The starting design is a 94-residue helical minibinder aimed at FliS, a flagellar export chaperone from Bacillaceae. The structures and binding effects described here are plausible, but they are computed predictions, not measurements.

Target sequence: MDYNQVIEIYKNNQLQTAPAKELVRFLLEAGIACIQKAAAEIQSGNIAERNESLKKAQLIVSELSLCVNGEADGGSETAAVLGFIYRQLIMANIDAELQPLQEAEKYLREILRVWQESLDRNR

Starting design: MDEEVREFLELMKKLIIAREEGNEEEFEKLAEKAEKILDKFEEEFEKNGGKNPKIPEDFYLMSLLFYVLTSDISSSSLRYFKSFRRYYRKNIRS

Predicted complex (target, then binder):
Amino acid sequence: MDYNQVIEIYKNNQLQTAPAKELVRFLLEAGIACIQKAAAEIQSGNIAERNESLKKAQLIVSELSLCVNGEADGGSETAAVLGFIYRQLIMANIDAELQPLQEAEKYLREILRVWQESLDRNR
Amino acid sequence: MDEEVREFLELMKKLIIAREEGNEEEFEKLAEKAEKILDKFEEEFEKNGGKNPKIPEDFYLMSLLFYVLTSDISSSSLRYFKSFRRYYRKNIRS
Repeated sequence: MDYNQVIEIYKNNQLQTAPAKELVRFLLEAGIACIQKAAAEIQSGNIAERNESLKKAQLIVSELSLCVNGEADGGSETAAVLGFIYRQLIMANIDAELQPLQEAEKYLREILRVWQESLDRNR
Repeated sequence: MDEEVREFLELMKKLIIAREEGNEEEFEKLAEKAEKILDKFEEEFEKNGGKNPKIPEDFYLMSLLFYVLTSDISSSSLRYFKSFRRYYRKNIRS
């Protein structure tokens, strides 16, 4: 990353991204909650609720992937991880299995941790 | 507009709490307040002809979050999300 890219990221984070970055953080947390809910619904056999929870998690992940892909500060890497998460959510829906959900939650929490650290650094 | 986004986020936090407590009356009241903020952003966007890039991004994210949290009781939540997703992608992805 060159000097001009660093300057541009700094300006954008201070002027345009604070409320948008908080919205993204909230969406990441909502996605984690949907995955946790889907896991519980698999274990209790609540298929209709599970499908709805997975649908919401998939939507959040796919829309955030498109949202972050254009960002200079690791956006394409984050979008790639969100793509992996999306595929895990699809597999969980097809097979009604917990392991893809466990993977999806693990990596989504990692994205959230990195995102929160980025917010804290720019404060 | 940043103040309205922060107010919207506080409403979303309260929505989650109201749903966890089973307080559907409070949930509906909070959702109505959040819709007023979305209507304000929609009106401002239409007035400016979509020339303010910050408004489309905030709108898109707010509409998505609102849809995720309220889709079971609000038919309009999907409308906000679909309406602004197109603008966001056109302005960001082009």

Helices 1 and 3 of the binder cover a largely nonpolar patch on the target. Binder Val5, Leu9, Met12, Lys13, Leu61, Met62 and Leu65 gather around target Leu23, Phe26 and Leu27, while binder Leu64, Tyr67, Val68 and Phe81 extend the interface to target Leu59 and Ile60. Target Glu63 forms a hydrogen bond with binder Tyr60 and salt bridges with Arg85 and Arg89 of binder helix 4.

All edits are to the binder. Each variant is built from and compared with the best design so far, called the reference.

Problem: Does E57T + D58L improve the binder's predicted affinity?

Solution: Yes, predicted affinity improves, and this variant becomes the reference. In binder helix 3, Glu57 rests on target Ala20, whereas Thr57 meets target Gln14 in a shifted pose. Binder Asp58 only grazes target Ala20 and Leu23, but Leu58 settles against target Pro19 and Ala20. Replacing two carboxylates beside a nonpolar surface plausibly makes it easier to bury, though the edits' contributions cannot be separated.

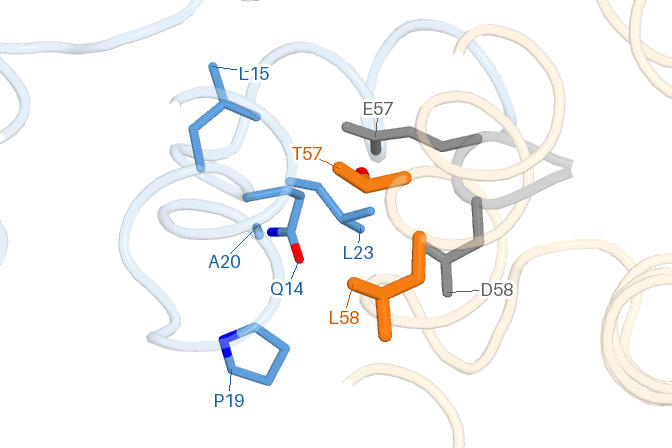
E57T + D58L near target Gln14, Pro19, Ala20 and Leu23, with old side chains in gray, new ones in orange and target residues in blue. In every panel, a dashed line is a polar contact in that particular model; a bond that most other predictions lack is treated as absent in the text.

Problem: Rate P56Y + S94M for predicted binding: helps, hurts, or neutral?

Solution: It helps in the prediction, and both edits join the reference. Pro56 in binder helix 3 has no lasting contact, while Tyr56 reaches target Ile9. Binder position 94, at the chain's end, stays out of contact. The pose moves, and binder Phe81 leaves target Leu59. Added nonpolar contact could explain the gain, as could removing a proline from a helix.

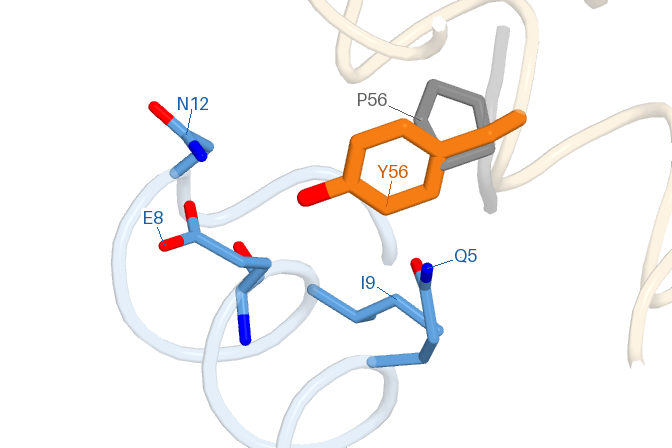
P56Y beside target Gln5, Glu8, Ile9 and Asn12.

Problem: If we introduce F8Y + Y60W, should we expect the binder to improve?

Solution: No, expect no meaningful change, so the reference stands. Tyr8 in binder helix 1 brushes target Leu23 just as Phe8 does. In binder helix 3, Trp60 preserves the tyrosine's hydrogen bond to target Glu63 and its contact with Cys67, but leans on target Leu66 instead of Glu63. Both aromatic rings can donate a hydrogen bond, so this looks like an even trade.

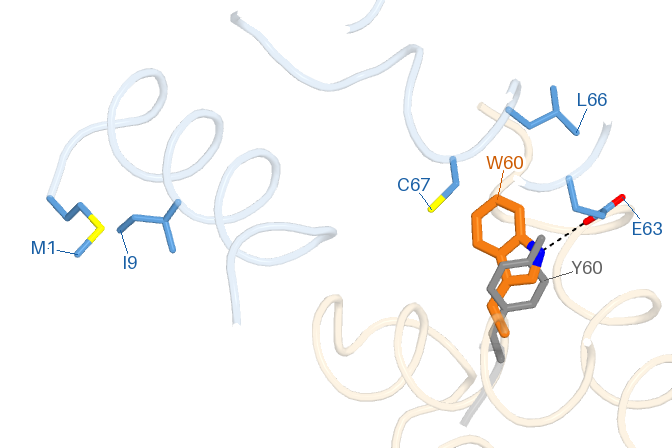
Y60W with target Glu63, Leu66 and Cys67.

Problem: Is D2I + Y60W likely to strengthen binding?

Solution: No, it is predicted to weaken it, and the edits are dropped. Asp2, at the start of binder helix 1, touches target Pro19, but Ile2 does not. Binder Trp60 still hydrogen-bonds to target Glu63 and adds Leu66. As the pose shifts, binder Pro53 loses target Gln14 and binder Leu61 loses target Val24. Since Y60W also appears in a neutral variant, D2I is the likelier cause, perhaps because aspartate suits the beginning of a helix better.

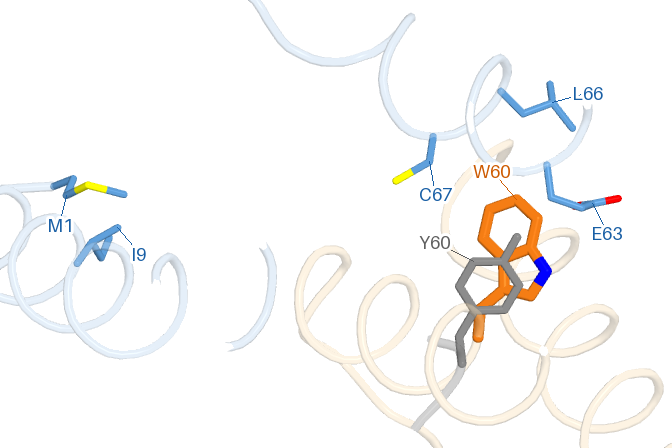
Y60W among target Ile9, Glu63, Leu66 and Cys67.

Problem: Would F8Y + G49E count as an affinity-maturing change?

Solution: No, computed affinity stays flat, and the reference is unchanged. Binder Tyr8 gives up the faint contact that Phe8 has with target Leu23, and binder loop position 49 is clear of the target either way. In the altered pose, binder Asp2, Val5 and Pro53 each lose a contact, while binder Phe81 regains target Leu59. The rim of the interface seems to tolerate some rearrangement.

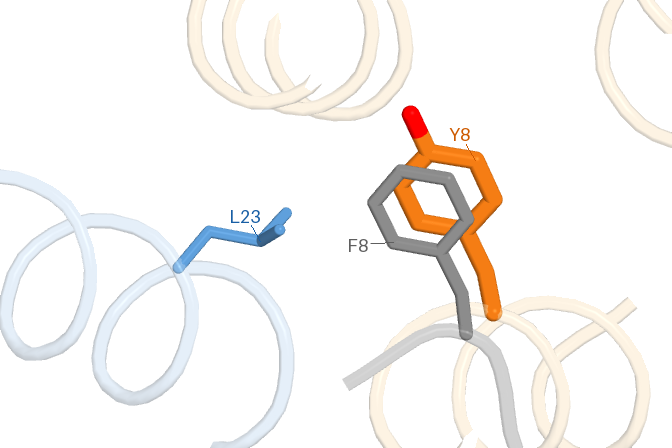
F8Y next to target Leu23.

Problem: Does Y60W + I92L weaken or strengthen the modelled grip on the target?

Solution: Neither, the modelled grip is essentially unchanged, and neither edit is kept. Binder Trp60 again holds the hydrogen bond to target Glu63 and lies against Leu66 and Cys67. Position 92 in binder helix 4 makes no persistent contact as isoleucine or leucine. Restoring the contact between binder Phe81 and target Leu59 brings no evident benefit.

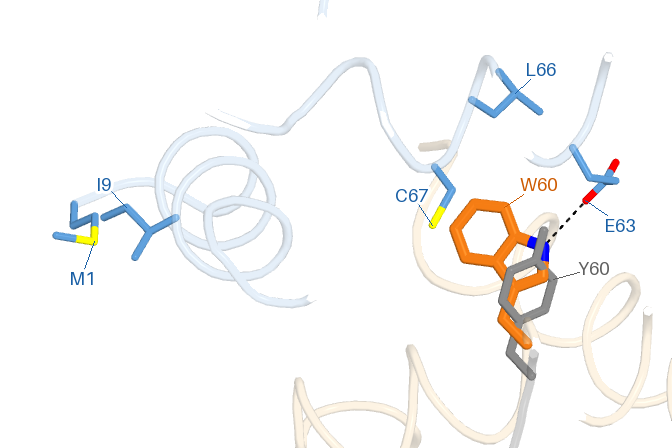
Y60W alongside target Glu63, Leu66 and Cys67.

Problem: Can you tell whether Y56A + Y87L improves predicted affinity?

Solution: Predicted affinity holds steady, so the reference stays. Binder Ala56 cannot reach target Ile9 as Tyr56 does, and position 87 in binder helix 4 is off the interface throughout. The ring's contact with target Ile9 therefore looks dispensable, which weakens it as an explanation for the gain from P56Y + S94M.

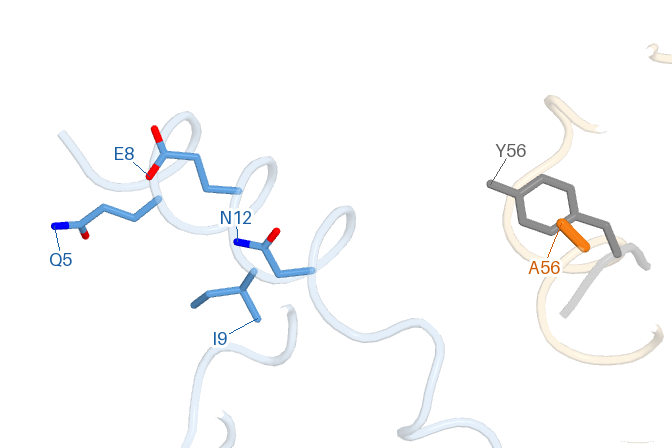
Y56A near target Gln5, Glu8, Ile9 and Asn12.

Problem: How does P53A + Y87H rate in the prediction: helpful, harmful, or neutral?

Solution: Neutral in the prediction, and the edits are set aside. At the start of binder helix 3, Pro53 touches target Gln14, while Ala53 touches target Tyr10 in a shifted pose. Binder His87, like the tyrosine, has no regular partner on the target. One small edge contact apparently substitutes for another.

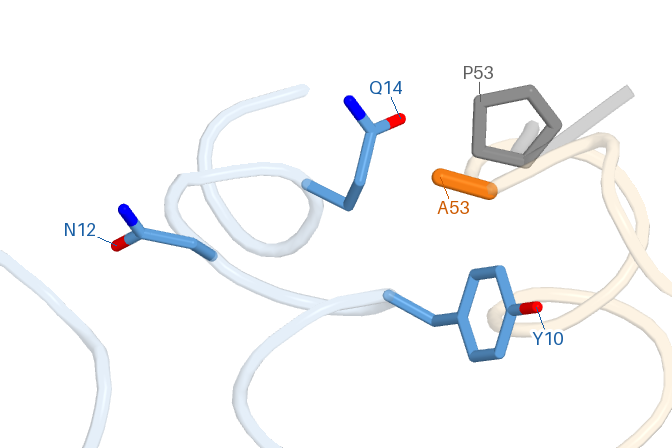
P53A with target Tyr10, Asn12 and Gln14.

Problem: With L58R + Y88W, should we expect a better binder?

Solution: No, expect a decline, so the reference remains. Binder Arg58 hydrogen-bonds to target Thr17 but abandons the leucine's packing on target Pro19 and Ala20. In binder helix 4, Trp88 loses the contact of Tyr88 with target Gln5. The pose changes, and binder Leu61 parts from target Ala20 and Val24. One hydrogen bond may be poor payment for the lost packing, though either edit could be responsible.

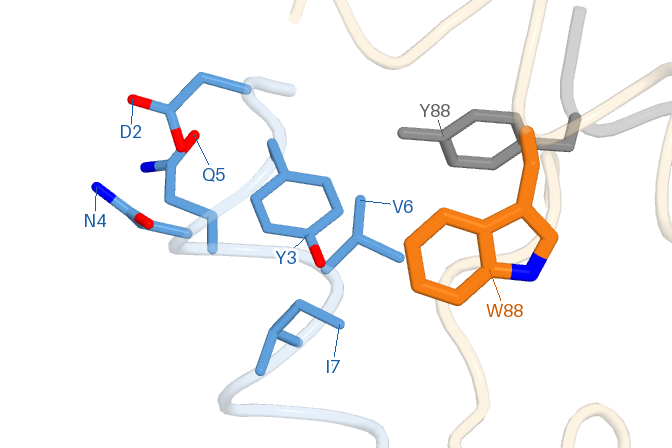
Y88W near target residues Asp2 through Ile7, including Gln5.

Problem: Is stronger binding likely with Y60W + L65Q?

Solution: No, predicted binding is much weaker, and the variant is discarded. Leu65, in binder helix 3, lies on target Phe26 and Leu27. Gln65 keeps both and hydrogen-bonds to the backbone of target Leu23, but the pose shifts and binder Leu61 loses target Ala20 and Val24. Binder Trp60 retains its bond to target Glu63. Given the milder outcomes of other Y60W variants, the likely cost is burying a polar amide in a hydrophobic patch.

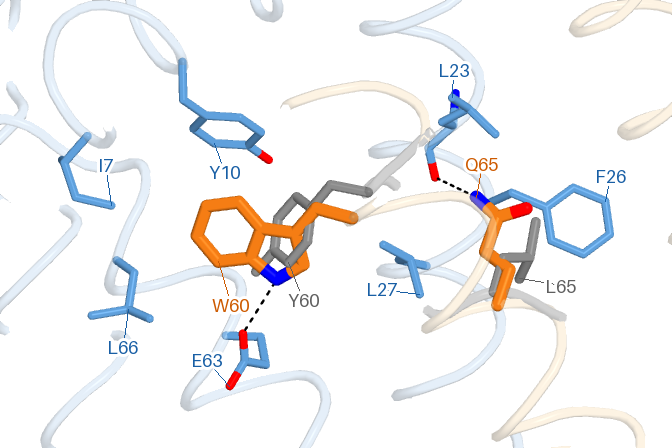
Y60W + L65Q with target Leu23, Phe26, Leu27, Glu63 and Leu66.

Problem: Would L9F + F81Q be expected to mature affinity?

Solution: No, it sharply erodes predicted affinity, and the reference holds. In binder helix 1, Phe9 touches the same target residues as Leu9: Glu22, Leu23 and Phe26. In binder helix 4, Gln81 loses the packing of Phe81 against target Glu63. The pose moves, costing binder Asp2, Val5 and Leu58 a contact each. The bulkier ring may wedge helix 1 away, the glutamine may leave a gap, or both.

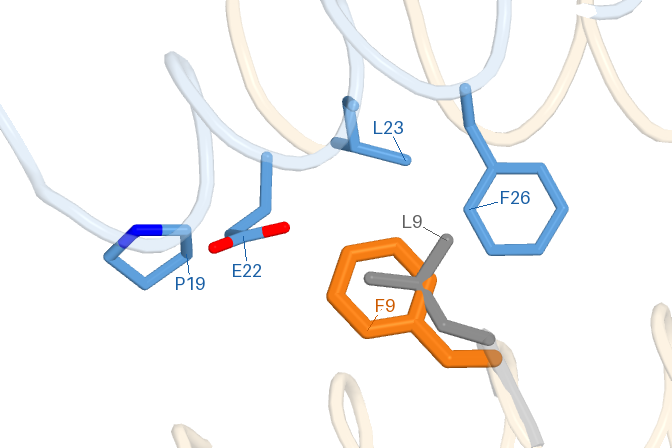
L9F against target Pro19, Glu22, Leu23 and Phe26.

Problem: Does L61M + L65V loosen or tighten the predicted grip?

Solution: It loosens the predicted grip greatly, and neither edit goes forward. Binder Leu61 spans target Ala20, Leu23, Val24 and Leu27, whereas Met61 keeps only Leu23 and Val24. Binder Val65 still touches target Phe26 and Leu27, but is shorter than leucine and less at home in a helix. Contacts elsewhere come and go as the pose shifts. Both replacements are nonpolar, which suggests that shape matters here too.

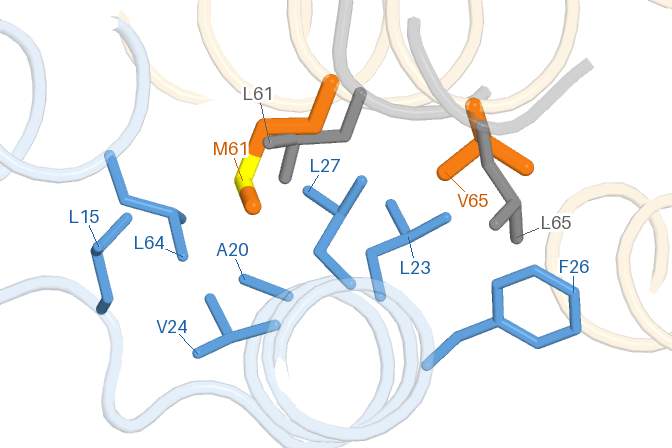
L61M + L65V with target Ala20, Leu23, Val24, Phe26 and Leu27.

Problem: Does computed affinity improve with Y60E + L65P?

Solution: No, computed affinity drops steeply, so the reference stays. Binder Glu60 gains a salt bridge with target Lys11, but replaces a hydrogen bond to target Glu63 with a nearby like charge. Binder Pro65 still touches target Phe26 and Leu27, yet proline lacks the backbone NH needed within a helix. The pose shifts, and binder Lys13, Leu58 and Leu61 each lose a contact. Repulsion and helix distortion are both plausible causes.

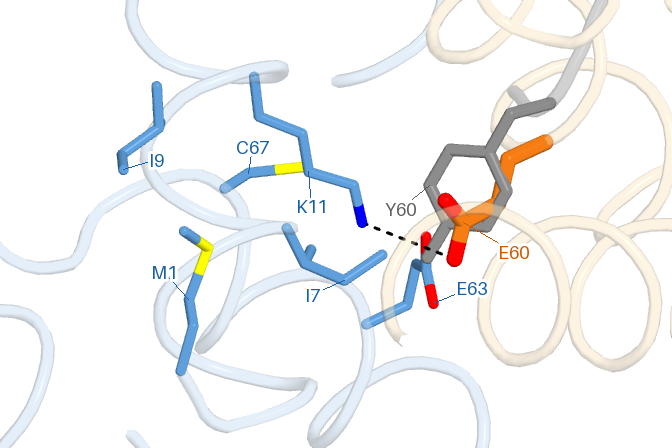
Y60E with target Lys11, Glu63 and Cys67.

Problem: Rate the predicted effect of Y60W + Y88R: helps, hurts, or neutral?

Solution: It is predicted to help, and this variant becomes the reference. Binder Trp60 hydrogen-bonds to target Glu63 and covers Leu66 and Cys67. Binder Tyr88 touches target Gln5, but Arg88 instead forms a salt bridge with target Glu63, which binder Arg85 gives up. In the new pose, binder Phe81 regains target Leu59 and binder Leu61 loses target Ala20 and Val24. Arg88 may be a better-placed partner for the carboxylate. Y60W brings no gain in its other pairings, but Y88R is not tested alone, so the benefit may need both.

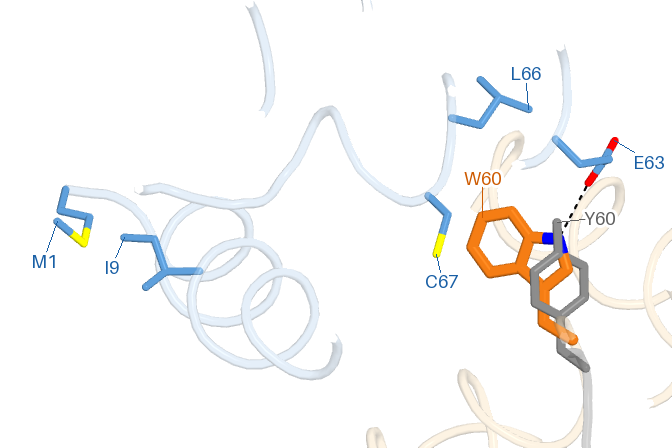
Y60W close to target Ile9, Glu63, Leu66 and Cys67.

Problem: Should we expect improvement from K13R + K54E?

Solution: No, a decline is expected, and the edits are left out. In binder helix 1, Arg13 keeps the lysine's contact with target Phe26 but brings its positive charge near target Arg25. Lys54 in binder helix 3 has no stable contact, and Glu54 just grazes target Asn13. The pose shifts, with binder Trp60 leaving target Leu66 and Cys67 and binder Val5 leaving target Leu23. These losses may matter, but cannot be assigned to one edit.

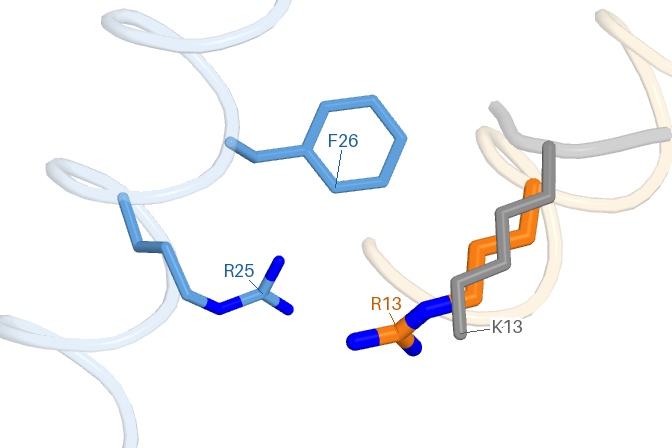
K13R beside target Arg25 and Phe26.

Problem: Is K13R + N23D likely to make binding stronger?

Solution: No, it is predicted to be neutral, and the reference stands. Binder Arg13 again rests on target Phe26 near Arg25, while binder loop position 23 is away from the interface. The like charge thus seems tolerable, pointing to K54E, or its combination with K13R, as the source of the previous decline.

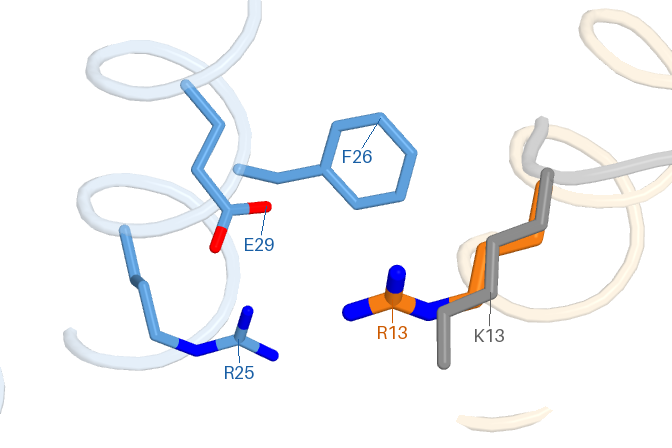
K13R with target Arg25, Phe26 and Glu29.

Problem: Would L61I + L65W be considered affinity-maturing?

Solution: No, it severely erodes modelled affinity, and the variant is dropped. Binder Ile61 keeps the leucine's contacts with target Leu23 and Leu27 and adds Cys67. Binder Trp65 adds target Leu23 to Phe26 and Leu27. However, Met12 and Ile16 of binder helix 1 both lose target Phe26. The large indole may crowd them out, although the branched isoleucine could also contribute.

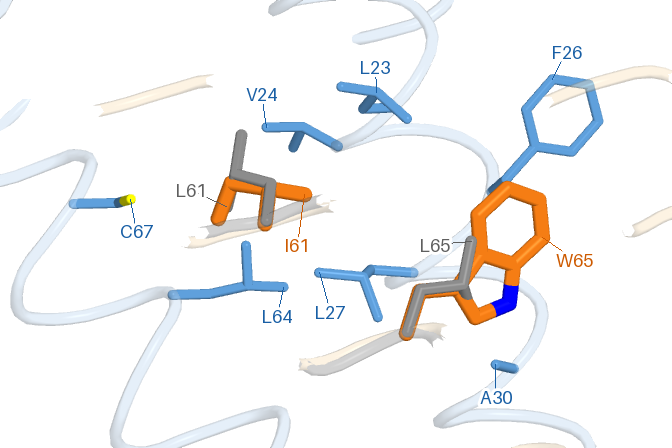
L61I + L65W among target Leu23, Phe26, Leu27 and Cys67.

The best design overall carries P56Y + E57T + D58L + Y60W + Y88R + S94M. It is predicted to bind far better than the starting design, and its interface is modelled with confidence.

Final design: MDEEVREFLELMKKLIIAREEGNEEEFEKLAEKAEKILDKFEEEFEKNGGKNPKIYTLFWLMSLLFYVLTSDISSSSLRYFKSFRRYRRKNIRM

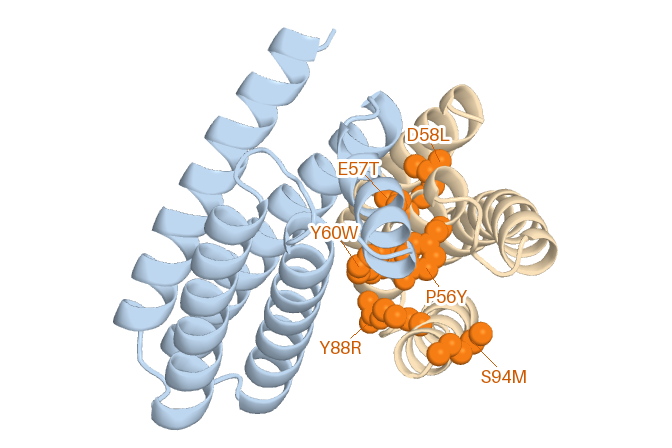
The whole final complex, with the target in pale blue, the binder in pale orange and side chains that differ from the start as orange spheres.

For this target, the predictions favor closely fitting nonpolar side chains over target Leu23, Phe26 and Leu27. Binder Leu9, Leu61 and Leu65 supply them, supported by Val5, Met12, Ile16 and Met62. Every variant replacing one of those three leucines fares far worse, though each carries two edits. At binder position 65, the results argue against polar, shorter, bulkier or helix-breaking replacements. Beside target Pro19 and Ala20, the favored designs have leucine at binder position 58 rather than a charged residue.

Around target Glu63, the predictions favor an aromatic hydrogen-bond donor at binder position 60, an arginine in helix 4, best at 88 when paired with Trp60, and no added negative charge. They also support keeping binder Phe81, which joins Leu64, Tyr67 and Val68 over target Leu59 and Ile60. Binder positions 8, 53, 56 and 87 appear more forgiving. Above all, they caution against adding a contact at the expense of the hydrophobic center's fit.